# Mutating an antibody Fv against a bacterial response regulator

The target was a bacterial response regulator transcription factor, possibly just one domain of it. The site was a mostly helical surface, with charged side chains flanking a tyrosine-bearing loop.

Target sequence: MGPGLMEKMVDGILDSDTVKTEPVELELAQLTPRELDVLNLIGVGSTNREIARQLYITEGTVKTHITHIFNRLNLRNRSQLAIYAISAKQNC

Starting Fv: VH: QVQLLQSGAELVRPGASVTLSCKASGYTFTDHDIHWVKQTPVRGLDWIGAFDADDGDVASNQKVKGRAILTADKSSSTAYMELRSLTSEDSAVYYCTRLPLEDHIGVWGTGTTVTVSS VL: DVLMTQTPLSLPVSLGGQASISCRSSQSLRNIRGINLLEWYLQKPGQSPKLLIYKASDRASGVPDRFSGSGSGTDFTLKISRVETEDLGVYYCFQALKEPLTFGGGTKLEIK

The two are predicted to dock like this:
């Protein structure tokens, strides 16, 4: 859990999310291409219905992808997931 | 074979309500949304809204907000649309439809004609 | 709301001739994968609408290859070669990208 975990924006003391030890790039690499598509659509505010329609998959499949994304990213709710997705794109 | 069978024609008075039904067969009802579309000669096809058959989430066009109530009964694989406070502008053919997916073409219901007359 | 503009409103054609219908959207219909969420439907007299084209250019099952969709972003075209009597009716474009979902105003294909 070395210095690569310490982001410069955590200067307000460690919070509960500092137990996440991987850089964003490595976390995103854990996602399948379809899971990444779902994450990106969540980041722009799409609903499960909109995601399903745009990707031509069932809403059941969308929900399964979201569950997998939660587990891989160790996030607890959709709001956290949306914030994560926006932050990951904007770190360019 | 995937089918959407709609209820029969309705003749109703202004100010009344009507409930239209759309019975699905040939697929797992909870895997797909049901969409509702209004058709008139003047305006053509207008999307009313969608009902998620799995969790009951509803999206609706702002033009009909509060007057079109979308529901379903999972045990009978039947979607419903209730139209309230009818006016002559609600006279139309109403379709239910399942939009196309990756490996399934879409299907449209048979349509229900609603006539609102005094 | 995404405005969908179809032209022409009425299209007279000779049997065996070619028809071309335009659909323009007020916003791009491309999703994050570059797929155009634009569909074409035909409604024959007395029938429900039937899907012809999805993803702007992919023919639905059973649709003959004389139906051809093209375009991207905001400009789309449906072409019909060798028009037959079975092709008569009203054609609608439809965007499936953003709620509220919206249709074009329709194009009536007629034999002159």

The structures were modeled and the outcomes computed, so read every binding effect as a prediction. Binder residues carry HC (heavy chain) or LC (light chain), and unprefixed residues are the target's. Numbering is sequential along each chain.

In the starting model, acidic binder residues paired with R49, R53 and K63, both chains touched Y56, and LC R33 paired with D37. Each mutant was built from and compared with the reference, the best design up to that point. Only improvements were carried forward.

## 1. LC N31H and LC L97S

These mutations in the binding region had a neutral predicted influence on binding. Both old residues hydrogen-bonded to Q54, whereas LC H31 only rested against it and LC S97 just grazed R53. New contacts, including a hydrogen bond from LC E39 to Y56, may have compensated.

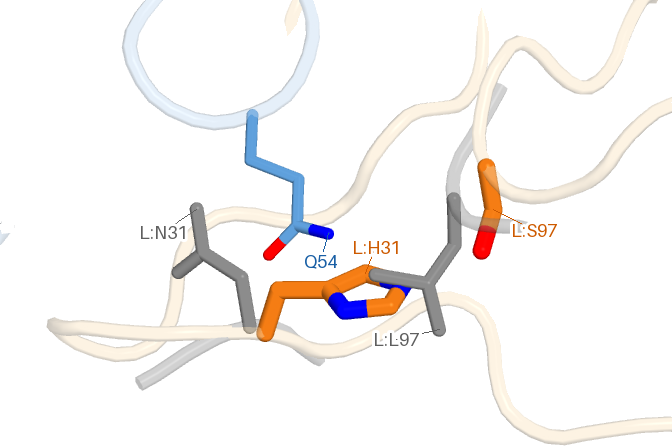
LC L97S and LC N31H near Q54, with old side chains in gray, new ones in orange and target residues in blue. The close-ups each come from a single predicted structure, whose polar contacts are dashed; some don't hold up in repeat predictions, and the text doesn't count them.

## 2. LC I32F and LC L37F

The binder bearing this pair was predicted to stick about as well as the reference. LC F32 reached beyond isoleucine's L41 contact to D37 and L55, while LC F37 kept leucine's partners, Q54 and Y56. The added aromatic surface brought no evident net benefit.

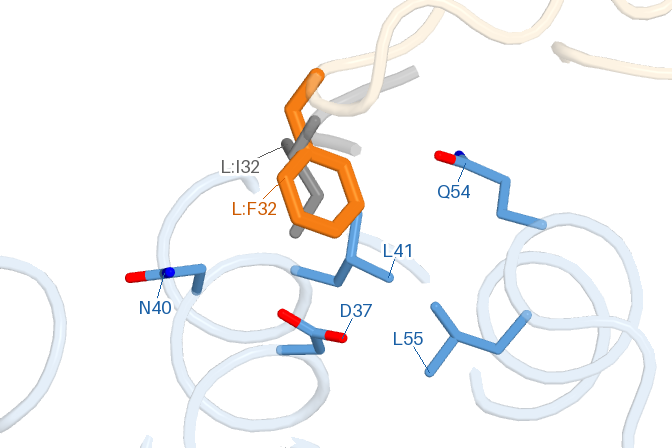
LC I32F with D37, N40, L41, Q54 and L55.

## 3. HC D31N

HC D31N left computed binding essentially unchanged. The CDR-H1 aspartate had only brushed T58 and E59, and asparagine settled against T58. The charge was probably too peripheral to matter.

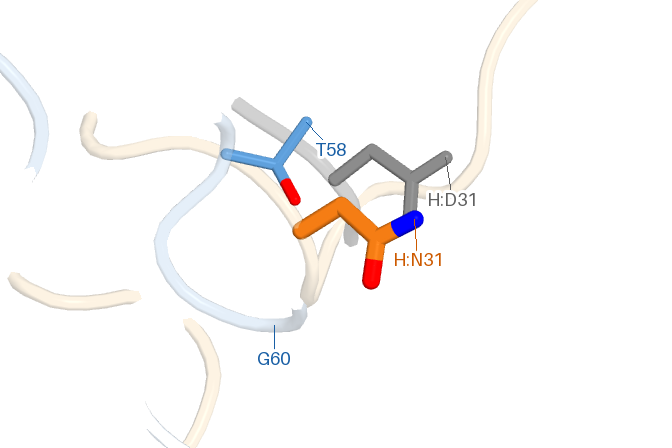
HC D31N beside T58 and G60.

## 4. LC I32V and LC L37Q

These CDR-L1 mutations were neutral for modeled binding. LC V32 still touched L41, and LC Q37 still lay against Q54 and Y56. Both positions apparently tolerated some variation in side chain.

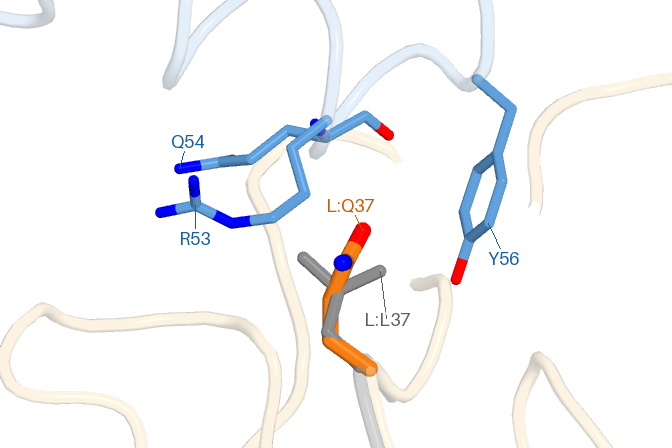
LC L37Q with R53, Q54 and Y56.

## 5. LC E99A and LC L101R

With these CDR-L3 mutations, the binder was expected to stick worse than the reference. LC E99 had formed salt bridges with R49 and R53, and LC L101 had leaned on R53. The mutant could not be placed reliably, but removing an acid and adding a positive charge beside two arginines plausibly turned attraction into repulsion.

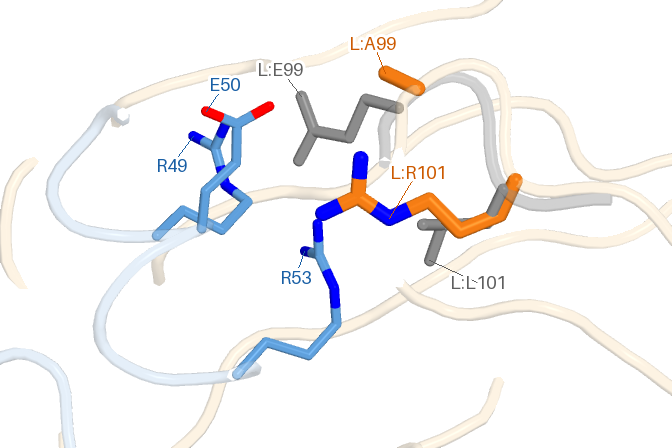
LC E99A and LC L101R laid onto the earlier pose, near R49, E50 and R53.

## 6. HC H32Y and LC L37M

This pair strengthened predicted binding and became the reference. LC M37 added R53 to leucine's Q54 and Y56 contacts, perhaps because its flexible, unbranched chain fitted more closely. HC position 32 had no persistent contact before or after, although other heavy-chain residues gained packing on Y56, I57 and T58. Neither mutation could be credited alone.

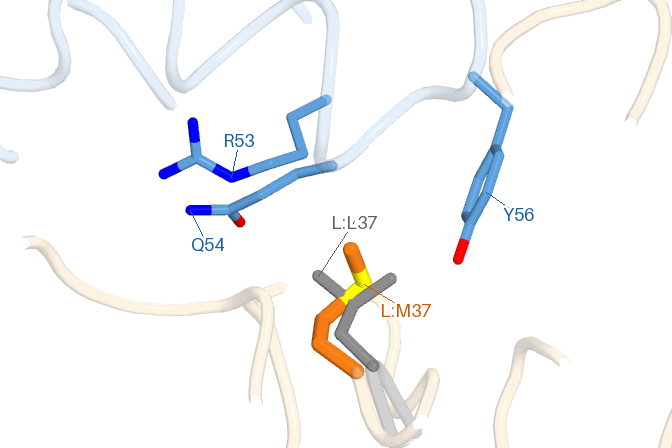
LC L37M with R53, Q54 and Y56.

## 7. HC D33N and LC I35T

Together these had a neutral influence on computed binding. HC N33 traded a salt bridge with R49 for a hydrogen bond to E59, previously a like-charged neighbor, and those effects may have canceled. LC T35 lost only a glancing contact with Q54.

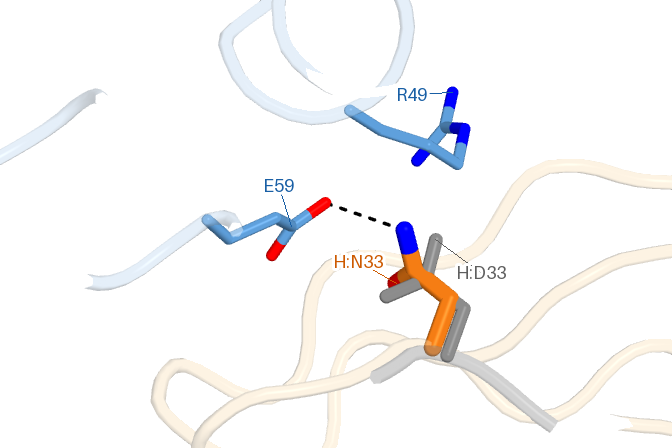
HC D33N with R49 and E59.

## 8. HC L101F

The binder carrying HC L101F was predicted to hold the target less well than the reference. This CDR-H3 residue switched its packing from I57 to Y56, and HC E102 lost its backbone hydrogen bond to Y56. The ring may have been too bulky for the loop to stay seated.

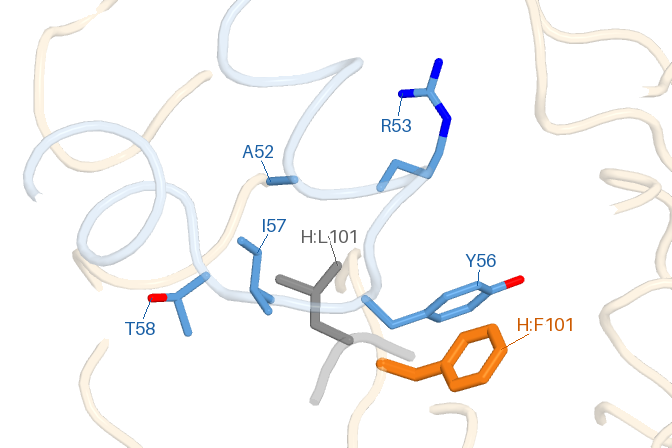
HC L101F among A52, R53, Y56, I57 and T58.

## 9. HC V58E and LC R33K

These mutations strengthened modeled binding, and both were kept. LC K33 preserved arginine's packing and salt bridge with D37. HC V58 had skimmed R49, and the glutamate found no steady partner. The contacts did not explain the gain.

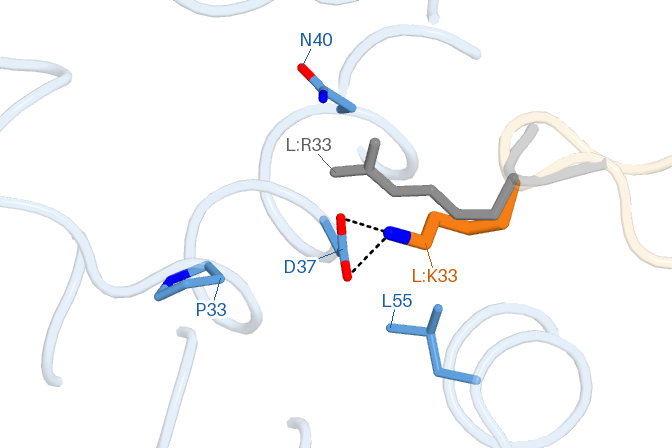
LC R33K with P33, D37, N40 and L55.

## 10. HC L101G and LC M37L

This pair within the binding region was computed to disfavor binding. Glycine gave up most of leucine's contact with I57, and the reversion to LC L37 lost R53. Poorer packing at either position, or a floppier CDR-H3, could have been responsible.

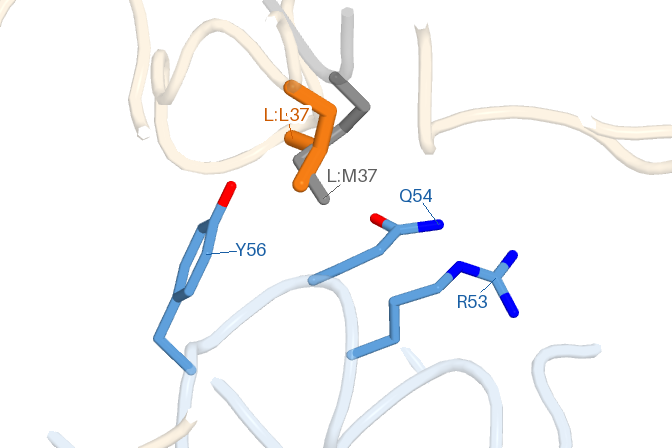
LC M37L with R53, Q54 and Y56.

## 11. HC A50Y and LC K55F

The binder bearing both was predicted to stick far worse than the reference. HC A50 had sat just within reach of R49, and LC K55 had lain against Y56. No dependable pose emerged, so crowding of R49 by tyrosine was only a guess, and the lysine replacement might have mattered as much.

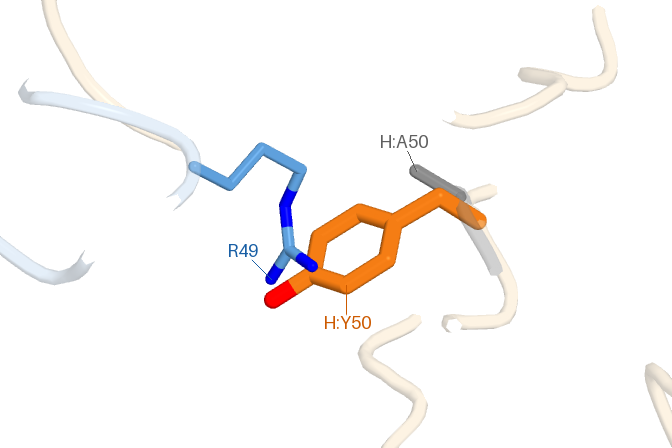
HC A50Y laid onto the earlier pose, beside R49.

## 12. HC L101V

HC L101V left expected binding about the same. Valine retained I57 and added Y56. Set beside phenylalanine and glycine, this suggested that a medium-sized aliphatic side chain suited the position.

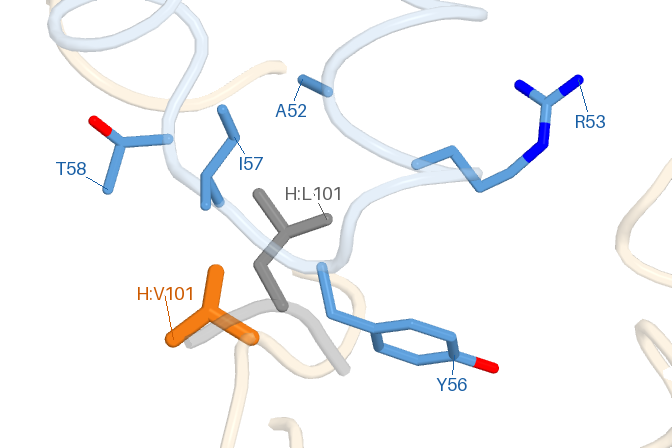
HC L101V among A52, R53, Y56, I57 and T58.

## 13. LC M37Y

LC M37Y in CDR-L1 disfavored predicted binding. Tyrosine stayed on R53 and hydrogen-bonded to its backbone, but surrendered methionine's contacts with Q54 and Y56. The heavy chain also lost packing on T58 and a backbone bond to Y56, suggesting that the Fv shifted to accommodate the tyrosine.

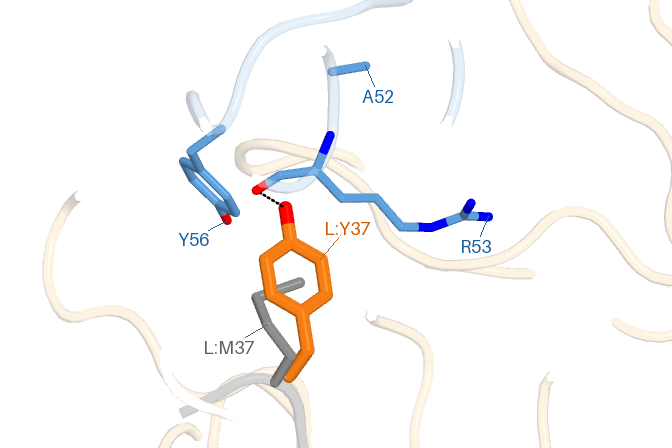
LC M37Y with A52, R53 and Y56, the old binder laid onto the new pose.

## 14. HC D52S

With HC D52S, the binder was modeled to stick better than the reference, and replaced it. The CDR-H2 aspartate had paired with K63 but sat close to E59. Serine hydrogen-bonded to E59 and touched R49, while CDR-H1 gained hydrogen bonds to E59 and G60. Relieving the repulsion apparently outweighed losing the salt bridge.

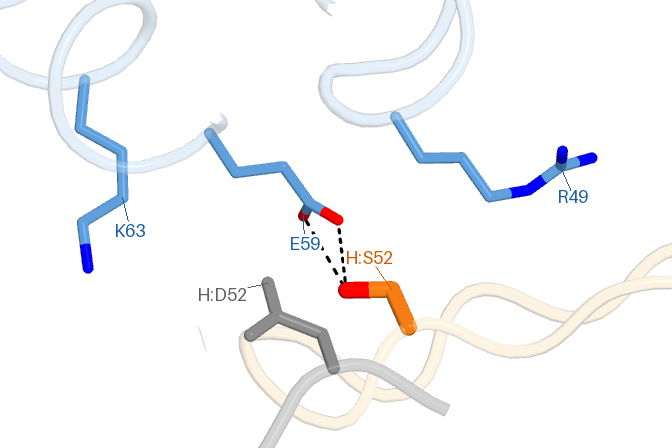
HC D52S with R49, E59 and K63.

## 15. HC D31N

On this background, HC D31N again left predicted binding essentially unchanged. Asparagine reproduced aspartate's packing on T58 and its hydrogen bonds to the E59 and G60 backbone, none of which required a charge.

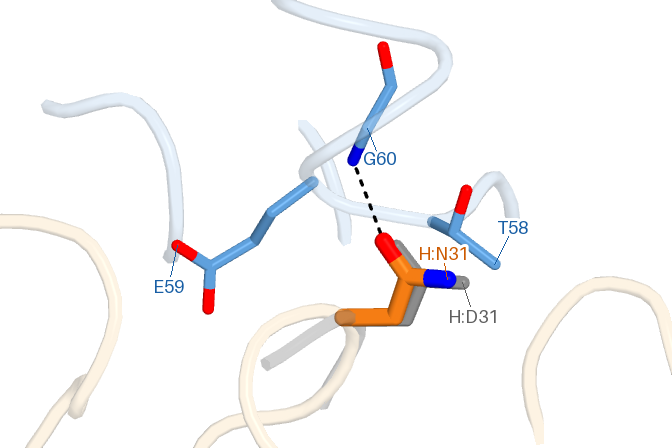
HC D31N with T58, E59 and G60.

## 16. HC D33S and LC K98N

These mutations favored computed binding and were kept. HC S33 gave up the R49 salt bridge, retained its packing there and added a second hydrogen bond to E59. LC position 98 had no lasting contact either way. Removing another acid near E59 plausibly helped, but mutant 7 had done so without a gain, so serine's smaller size, the changed background or the partner mutation may have mattered.

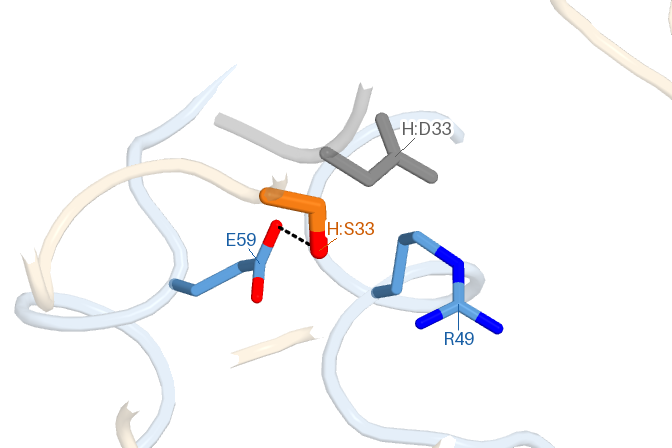
HC D33S with R49 and E59.

## The final design and what the predictions favored

Mutant 16 was the best overall, with a confidently modeled interface and far better predicted binding than the start. It carried HC H32Y, HC D33S, HC D52S, HC V58E, LC R33K, LC L37M and LC K98N.

Final Fv: VH: QVQLLQSGAELVRPGASVTLSCKASGYTFTDYSIHWVKQTPVRGLDWIGAFSADDGDEASNQKVKGRAILTADKSSSTAYMELRSLTSEDSAVYYCTRLPLEDHIGVWGTGTTVTVSS VL: DVLMTQTPLSLPVSLGGQASISCRSSQSLRNIKGINMLEWYLQKPGQSPKLLIYKASDRASGVPDRFSGSGSGTDFTLKISRVETEDLGVYYCFQALNEPLTFGGGTKLEIK

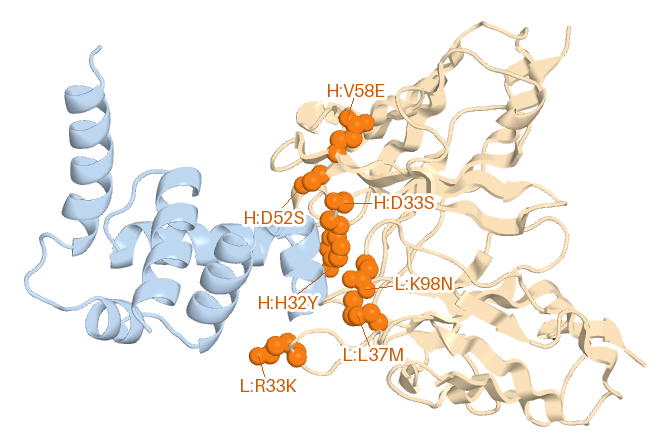
The final complex, with the target pale blue, the binder pale orange and side chains that differ from the start as orange spheres.

Around R53 and Y56, the predictions favored moderate, nonaromatic packing: leucine or valine at HC 101 and methionine at LC 37, with LC K55 alongside Y56. Near E59 they favored small, neutral hydrogen-bond donors, most clearly serine at HC 52 and probably also at HC 33. Complementary charges framed this center, with HC D57 and LC E99 on R49, HC D54 on K63, and a basic LC 33 on D37. HC 31 accepted aspartate or asparagine, and LC 32 took several hydrophobic side chains against L41.

The predictions argued against acids crowding E59, phenylalanine at HC 101 and tyrosine at LC 37. On the weaker evidence of paired mutations, they also discouraged glycine at HC 101, aromatics at HC 50 and LC 55, and a more positive CDR-L3 facing R49 and R53.